The binder covered a surface of a bacterial class I SAM-dependent methyltransferase where a helix lay beside the strands near the enzyme's C-terminus. Much of this surface was nonpolar, with charged residues around its rim. The complex structures described here were all computed, as were the rankings drawn from their interfaces, and nothing was measured.

Target sequence: MRLHAVRDTLGAEGPRHDAGQSERAQRLLNITPETGELLAVLVRATGARRVLEIGTSNGYSTLWLAGATAALGGGVTTLEYAAHKIALAQRNFAHADVEGCVDLIHTDAGAWLAAAGSATFDLVFLDAERTLYCHWWPQLRRVLRPGGLLVVDNALSHATEMAPFAALLQADAAFTCTTLPVGNGELLAVKDA

Starting binder, 93 residues: DDDDDDDDDDDDAATRLLRALVLLALFFTTGADDYLDQYAELMAGASPDRRALIEALRQAVRANGGSAAEIRIYRGGKELTEAELEALRRRLQ

Folding the sequences together gives this model.
């Protein structure tokens, strides 16, 4: 199974699946294709080989990240809390033949981050529960290497909920950040060297 | 050929990304396609991903009514002015 074929299938099926789900917890809530293209370009441009994703869902964004970083000899660590989404993502990664460069972890992201090593990641992508980002920030900041890139989805579509975290990033003297109106709004933050 | 070997600064991922952010901010602030073209060359080269990304960025500006006022860069804990962005771009080249 080719990565691009699986990725494009998930991109088409995600919105259809969510339209049929009355409960939010069952929804996949995938990124837009435009955000996926941005992620691939950012991985290549930063040379990111150690990529962390928080919020796997069915793996759609993971396939964008993996396709780009694998070309550089890198890999993606992706964290998901929901057991049913882990099962979906595992099947999709097997079909896409990316199990060699994707490390899917069923875990609470806060606990995982606390145990992770400092400066481990070149790029971190946040696409999870936004009300937890401020709580995670001390560890997110720590695991991102100097010169690394943080990308946060939904910065415009959920601007009110994102505002406390955006303010933390904007006030942090070690970061240069901006929000791009691509997809649902992508907050980019570079940890200054 | 004994040309200068200072290319290492151009390969620094953090510096490259900072250039990209400054170019995007200047594009969204001014609407000048030159900055988008420079961004695209820096980030994607001639790949198919470059063309799709450039078009997505142009559509985002048009959806915002052509205004770049919503793009702001924060550095060192403060928001940069347009003049500061241009000065930073020149220093990073």
């Amino acid at each position: 199974m080719r990565l691009h074929a699986v990725r494009d299938t998930l991109g088409a099926e995600g919105p259809r699946h969510d339209a049929g789900q009355s409960e939010r917890a069952q929804r996949l809530l995938n990124i837009t294709p435009e955000t996926g293209e941005l992620l691939a370009v950012l991985v290549r441009a930063t040379g990111a080989r150690r990529v962390l994703e928080i919020g796997t869902s069915n793996g759609y964004s993971t396939l964008w990240l993996a396709g780009a970083t694998a070309a550089l000899g890198g890999g993606v660590t992706t964290l998901e809390y929901a057991a049913h989404k882990i099962a979906l993502a595992q099947r999709n990664f097997a079909h896409a033949d990316v199990e060699g460069c994707v490390d899917l972890i069923h875990t609470d992201a806060g606990a995982w981050l606390a145990a992770a090593g400092s400066a481990t990641f070149d790029l971190v992508f946040l696409d999870a529960e936004r009300t937890l980002y401020c709580h995670w920030w001390p560890q997110l900041r720590r695991v991102l290497r100097p010169g690394g890139l943080l990308v946060v989805d939904n910065a415009l579509s959920h601007a009110t909920e994102m505002a406390p975290f955006a303010a933390l990033l904007q006030a942090d003297a070690a970061f240069t950040c901006t929000t791009l109106p691509v997809g649902n709004g992508e907050l980019l933050a570079v940890k200054d060297a | 050929d004994d040309d200068d070997d200072d290319d290492d600064d151009d390969d620094d991922a953090a510096t490259r990304l900072l250039r990209a952010l400054v170019l995007l901010a200047l594009f969204f602030t001014t609407g000048a396609d030159d900055y988008l073209d420079q961004y695209a060359e820096l980030m994607a080269g001639a790949s198919p991903d470059r063309r799709a990304l450039i078009e997505a960025l142009r559509q985002a500006v048009r959806a915002n009514g052509g205004s770049a006022a919503e793009i702001r860069i924060y550095r060192g804990g403060k928001e940069l002015t347009e003049a500061e962005l241009e000065a930073l771009r020149r220093r990073l080249q």

The starting binder met the target with three helices and a loop. Each variant was made from the best design so far, called the incumbent, and compared with it. All substitutions were in the binder.

## Variant 1: position 11

Changing D to N at position 11 left the ranking about the same, so the starting design remained the incumbent. Neither residue made steady contact with the target from this site in helix 1, which probably explains why removing the charge mattered little.

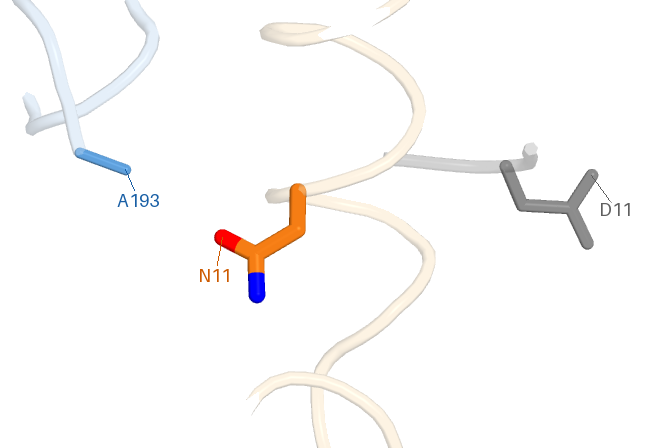
D to N at position 11 near target A193, with the old binder laid onto the new pose, the old side chain gray, the new one orange and the target's residues blue. Dashes in these pictures mark polar contacts in a single prediction; the description keeps to bonds found in a majority of the models.

## Variant 2: position 74

With Y to G at position 74, the design ranked worse. The loop tyrosine had packed against target Q170 and C177 and formed a backbone hydrogen bond with C177. The variant could not be placed confidently on the target. Glycine removes side-chain packing and loosens the backbone, and either effect could have unsettled the loop.

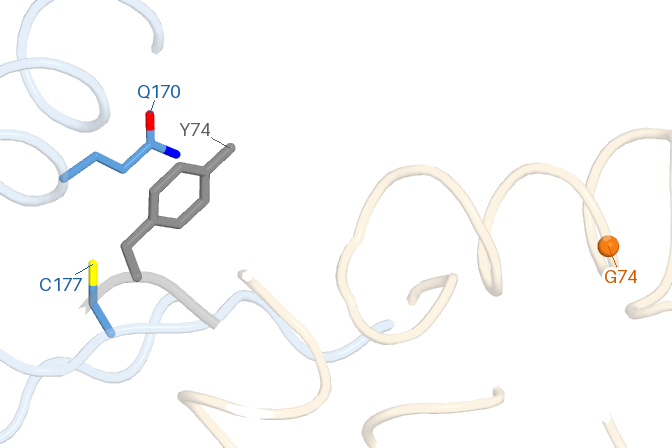
Y to G at position 74, laid onto the earlier pose beside target Q170 and C177.

## Variant 3: positions 49, 72, 74 and 76

This variant combined D to F at position 49, R to W at position 72, Y to Q at position 74 and G to I at position 76, and it ranked worse. Binder D49 had formed a salt bridge with target R44, which phenylalanine cannot do. The other substitutions altered the loop, where binder R72 and Y74 had hydrogen-bonded to a target strand. No reliable pose emerged, and no single substitution could be blamed.

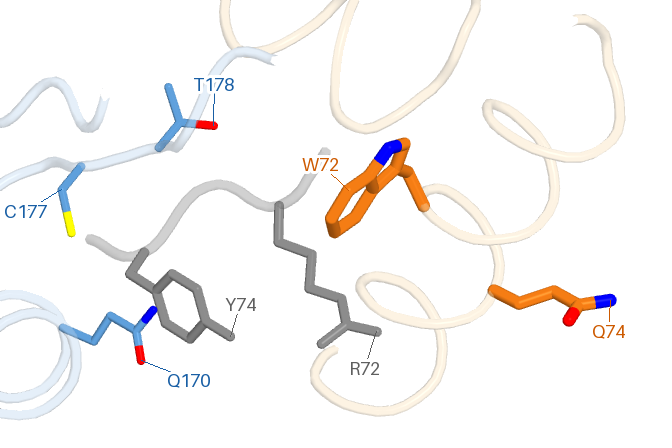
R to W at position 72 and Y to Q at position 74, laid onto the earlier pose near target Q170, C177 and T178.

## Variant 4: positions 13, 16 and 72

A to I at position 13, R to I at position 16 and R to E at position 72 together ranked worse. In helix 1, binder A13 and R16 had rested on target T46 and A45. Branched isoleucines may have fitted poorly there, but the loop also underwent a charge reversal, and the uncertain pose left the cause open.

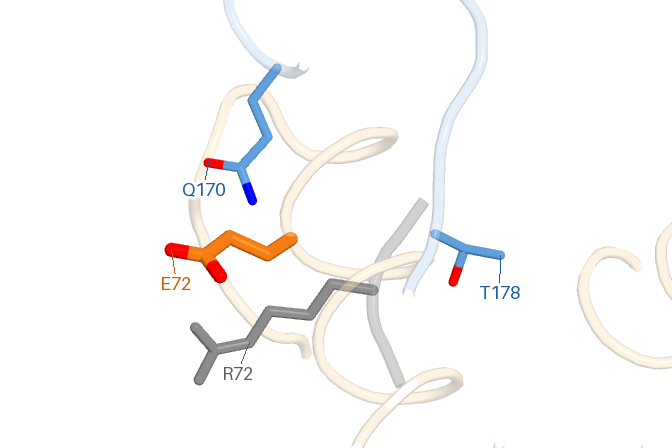
R to E at position 72, laid onto the earlier pose near target Q170 and T178.

## Variant 5: positions 13, 74 and 75

Substituting A to V at position 13, Y to N at position 74 and R to T at position 75 gave a design that ranked worse. Binder R75 had hydrogen-bonded to target T176 and paired with target D192, a salt bridge that short, neutral threonine cannot supply. That loss may have contributed, although there was no dependable pose to inspect.

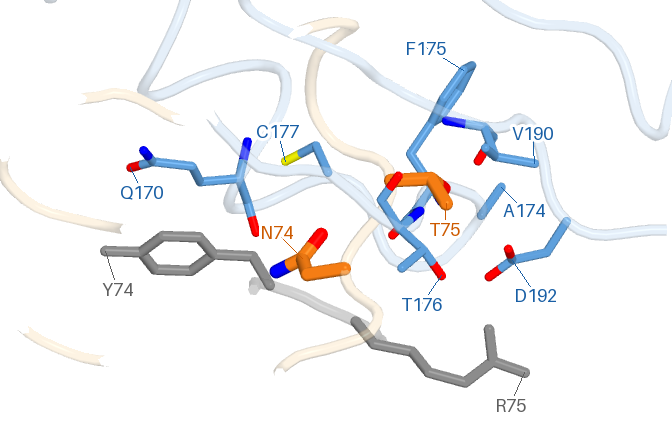
Y to N at position 74 and R to T at position 75, laid onto the earlier pose near target Q170, T176, C177 and D192.

## Variant 6: position 71

The variant with I to V at position 71 ranked better and became the incumbent. Valine, shorter by one carbon, packed on target P181 as isoleucine had, while the salt bridge between binder D49 and target R44 disappeared. These contacts did not explain the gain.

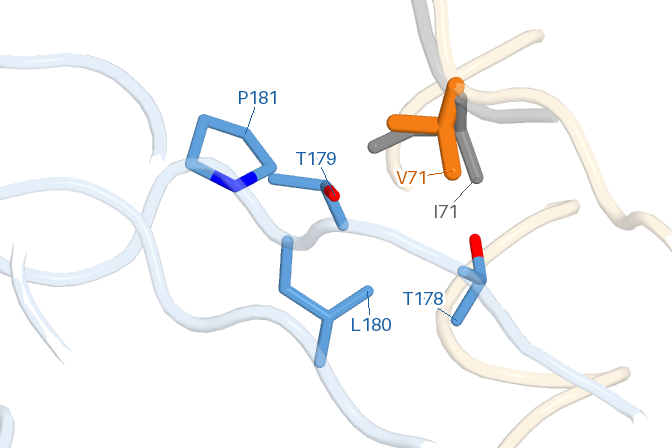
I to V at position 71 beside target T178, T179, L180 and P181.

## Variant 7: positions 10, 14 and 50

D to P at position 10, A to M at position 14 and R to K at position 50 ranked better as a set, and all were carried forward. In helix 1, binder A14 had only grazed target G147, whereas the long, flexible methionine packed against G147, D192 and A193. Binder position 10 still had no steady contact, and position 50 loosened its hold on target V41. The added methionine packing was a plausible source of the gain, though it was not tested alone.

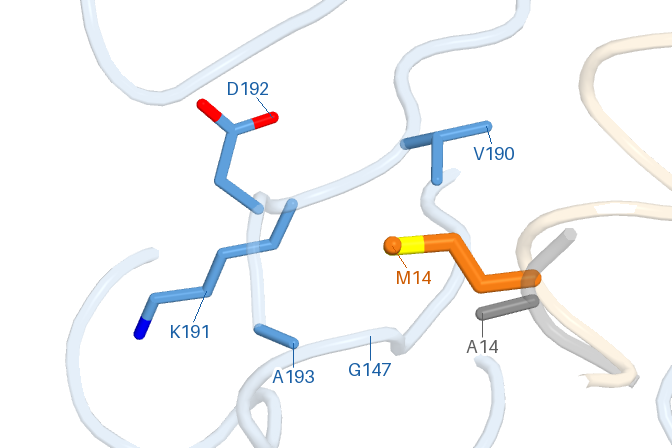
A to M at position 14 near target G147, V190, D192 and A193.

## Variant 8: positions 8, 46 and 53

Combining D to E at position 8, A to G at position 46 and L to F at position 53 produced a variant that ranked far worse. In helix 3, binder L53 had packed on target E37, L38 and V41, but phenylalanine kept only V41. Binder G46 lacked the alanine's contact with target A45. The pose shifted, and binder M14, L18 and V71 each lost some packing. A rigid ring may have been awkward against the target helix, but its effect was not isolated.

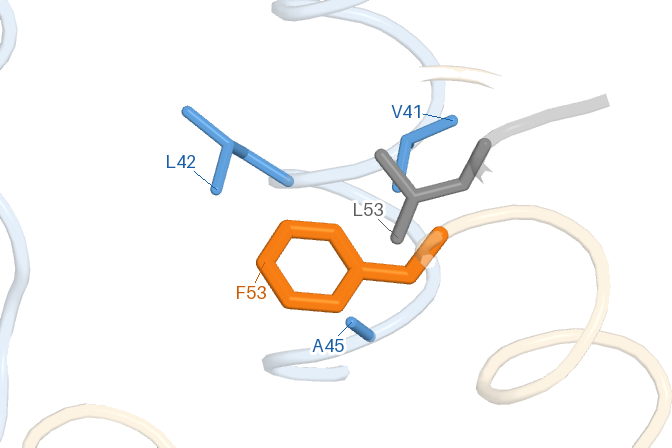
L to F at position 53 near target V41, L42 and A45, with the old binder laid onto the new pose.

## Variant 9: positions 8, 28 and 50

The design carrying D to E at position 8, F to I at position 28 and K to V at position 50 ranked far worse. Binder F28 had reached target P181 from helix 1, and the smaller isoleucine did not. Binder M14 traded target D192 and A193 for T46. New contacts, including a salt bridge from binder D11 to target R145, apparently did not compensate.

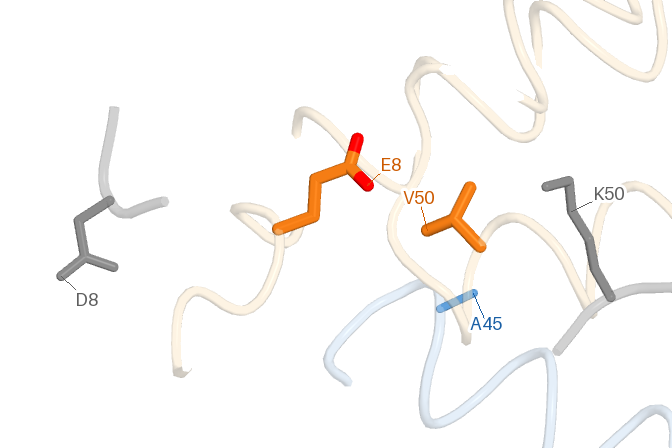
D to E at position 8 and K to V at position 50, with target A45 drawn and the old binder laid onto the new pose.

## Variant 10: position 75

On its own, R to K at position 75 ranked far worse. The arginine had packed on and hydrogen-bonded to target T176, and with lysine the binder's placement became uncertain. Lysine keeps the charge but lacks arginine's broad hydrogen-bonding group, which may have mattered in this incumbent's pose.

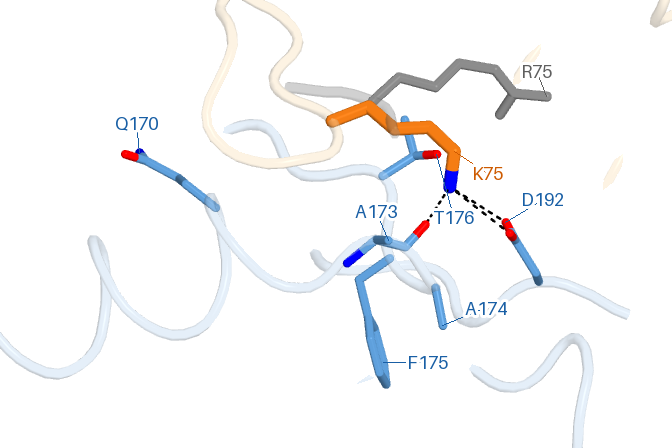
R to K at position 75 near target A173, T176 and D192.

## Variant 11: positions 53, 60, 64 and 75

L to A at position 53, A to M at position 60, N to S at position 64 and R to K at position 75 jointly ranked far better, giving a new incumbent.

The pose shifted, and helix 3 sat differently. Binder A53 now lay against target R44 and A45, while binder M60 took over target E37 and L38 from the old leucine and also reached V182. Binder S64 packed on target P181 and V182, where asparagine had made no steady contact. In the loop, binder K75 hydrogen-bonded to target T176 and the backbone of A173, and formed a salt bridge with D192.

Helix 1 also adjusted. Binder P10 and D11 engaged target R145 through a backbone hydrogen bond and a salt bridge, respectively, and binder M14 exchanged target D192 and A193 for T46. Moving nonpolar bulk along helix 3 may have allowed a better overall fit. The lysine that had fared badly alone was accommodated here, so its effect evidently depended on the accompanying substitutions.

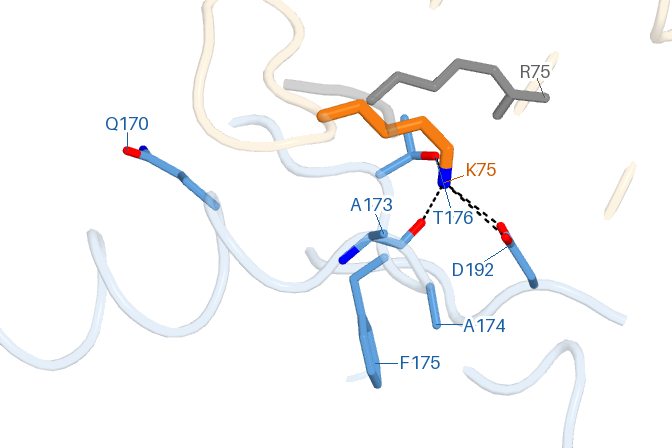
R to K at position 75 with target Q170, A173, T176 and D192 drawn.

## Variant 12: positions 13, 71 and 74

With A to R at position 13, V to M at position 71 and Y to V at position 74, the variant ranked far worse. Most contacts survived: binder R13 lay on target T46 and G47, M71 on target L180, and V74 kept the tyrosine's contacts. Binder M60 lost target V182, but the contacts alone hardly accounted for so large a fall.

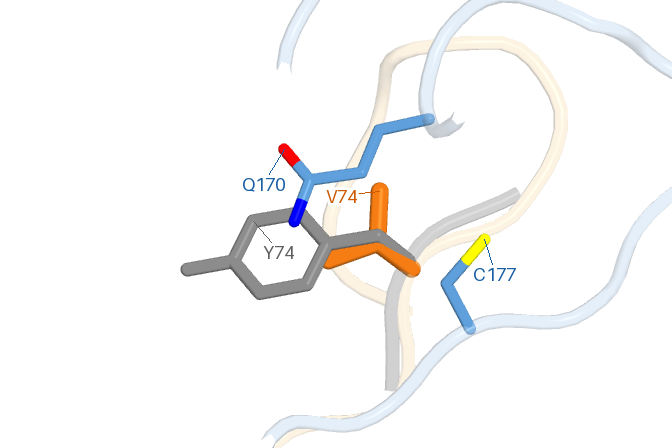
Y to V at position 74 beside target Q170 and C177.

## Variant 13: positions 13, 46 and 56

A to R at position 13, A to L at position 46 and A to R at position 56 made a design that ranked far worse. Binder R56 gained a salt bridge with target E37, while L46 made no steady contact. However, binder R13 only brushed target T46 and G47, L17 lost target L42 and L149, and L21 lost target T178. A long side chain at position 13 may have eased helix 1 away from its nonpolar bed.

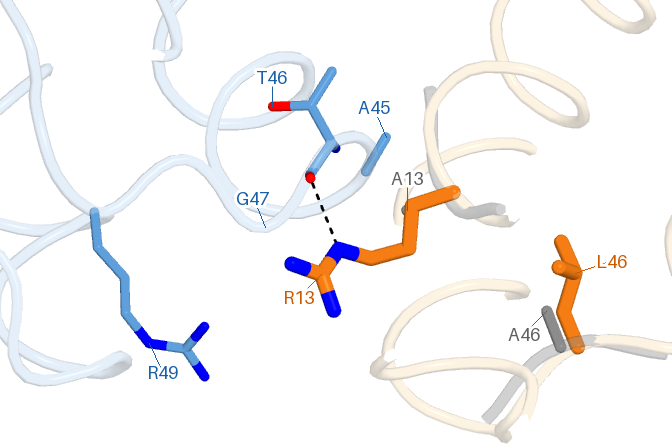
A to R at position 13 and A to L at position 46 near target A45, T46, G47 and R49.

## Variant 14: position 72

The single substitution R to L at position 72 ranked far worse and yielded no trustworthy pose. The arginine's contact had been a backbone hydrogen bond to target T178, which leucine could in principle also make. The side chain may therefore have mattered indirectly, perhaps by supporting the loop's shape.

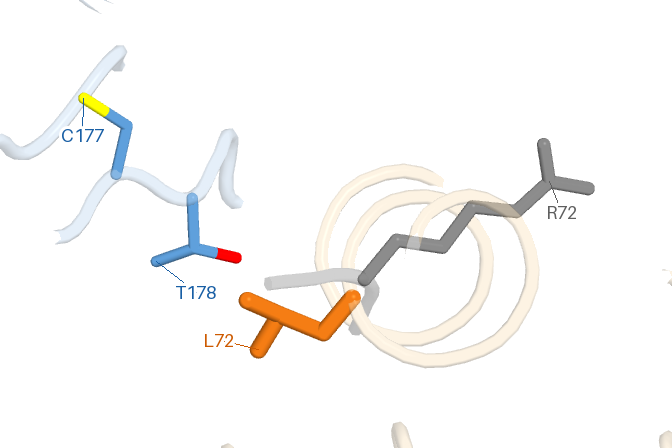
R to L at position 72, laid onto the earlier pose beside target C177 and T178.

## Variant 15: positions 18, 71 and 88

Together, L to R at position 18, V to A at position 71 and L to A at position 88 ranked far worse. Binder R18 gained a salt bridge with target D192 but gave up the leucine's packing on V190. Binder A71 fell short of target L180, and A88 lost a faint contact with target T176. The pose shifted, separating helix 1 from target R145 and binder A13 from target T46. Again, a new charge pair did not appear to offset the lost contacts.

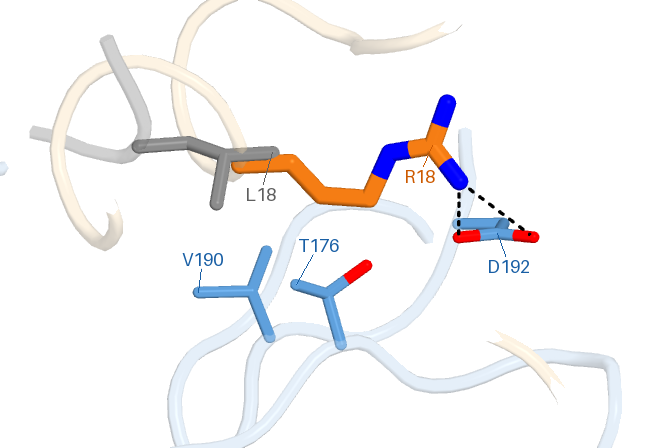
L to R at position 18 near target T176, V190 and D192.

## Variant 16: position 74

Tested alone, Y to V at position 74 ranked about level with the incumbent and was not carried forward. Valine kept the packing on target Q170 and the backbone hydrogen bond with C177, although binder M60 lost target V182 and I73 lost target T178. The aromatic ring thus seemed dispensable in this design. The fall in variant 12 more likely involved position 13, position 71 or the combination.

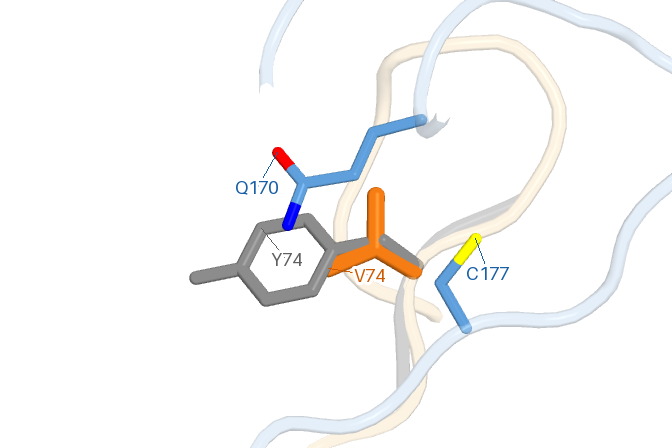
Y to V at position 74 with target Q170 and C177 drawn.

## Variant 17: positions 11, 13, 18 and 54

This design joined D to N at position 11, A to G at position 13, L to Y at position 18 and I to L at position 54, and ranked far worse. Each site lost a target partner: R145, T46, V190 and A45, respectively. Binder K75 also lost its hydrogen bonds. Unlike in variant 1, the asparagine at position 11 now removed a salt bridge, though its share of the decline was unknown.

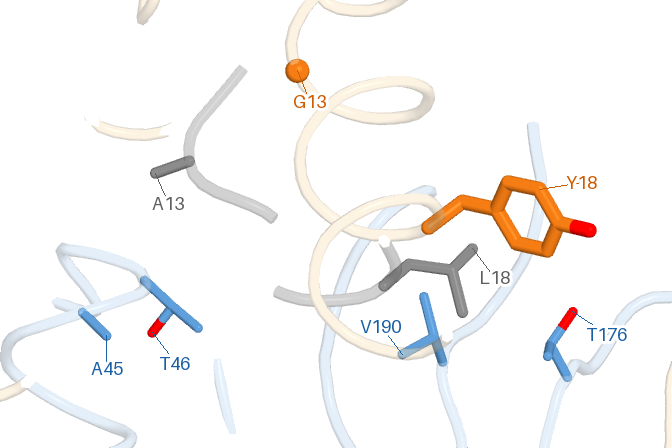
L to Y at position 18 and A to G at position 13 near target A45, T46, T176 and V190.

## Variant 18: positions 11, 14 and 77

D to M at position 11, M to V at position 14 and G to L at position 77 gave a variant that ranked far worse, with no convincing placement on the target. Binder M14 had nestled among target T46, G147, G148, L149 and V190, a pocket that valine was probably too short to fill. The substitutions also removed the charge facing target R145 and restricted the loop where binder G77 had made a backbone hydrogen bond with target Q170. Any of these could have contributed.

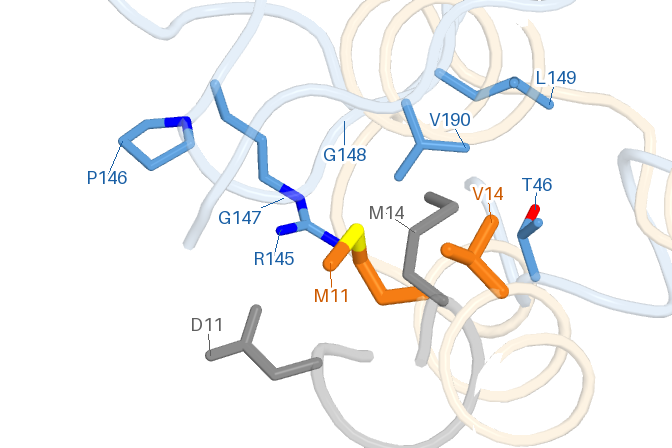
M to V at position 14 and D to M at position 11, laid onto the earlier pose near target T46, R145, G147, L149 and V190.

## What the target favored

The best design overall was variant 11, which also carried the substitutions from variants 6 and 7. It ranked far better than the starting binder, and its interface was predicted with confidence.

Final binder: DDDDDDDDDPDDAMTRLLRALVLLALFFTTGADDYLDQYAELMAGASPDKRAAIEALRQMVRASGGSAAEVRIYKGGKELTEAELEALRRRLQ

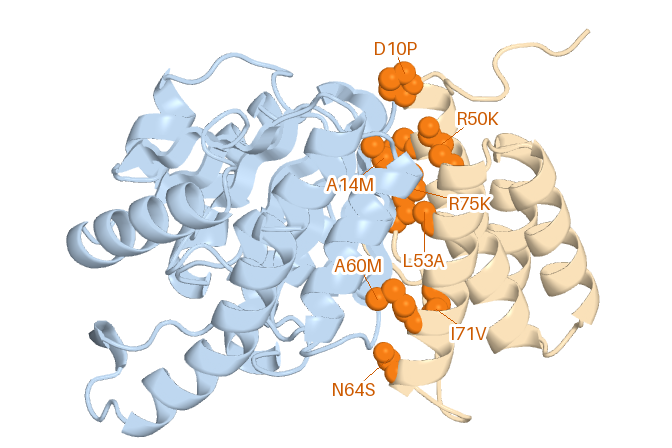
The whole final complex, with the target pale blue, the binder pale orange and the side chains that differ from the start shown as orange spheres.

The predictions favored a nonpolar face on binder helix 1, with small A13 against target T46, long M14 reaching G147, L149 and V190, and leucines at 17, 18 and 21 covering the neighboring helix and strands. At its edge, acidic binder D11 paired with target R145. On helix 3, they favored small residues at 53 and 64 combined with a long nonpolar one at 60, facing target E37, L38 and V182.

In the binder loop, the preferred arrangement made backbone hydrogen bonds to target T178, C177 and Q170. It had valine at 71, arginine at 72, tyrosine or valine at 74, glycines at 76 and 77, and a positive residue at 75 near target D192, with lysine succeeding only alongside the helix 3 substitutions.

The predictions disfavored glycine at binder position 74 and leucine at 72, each tested alone. On weaker evidence from combined substitutions, they also argued against replacing A13 or L18, shortening M14, or giving up nonpolar packing for a salt bridge at the rim.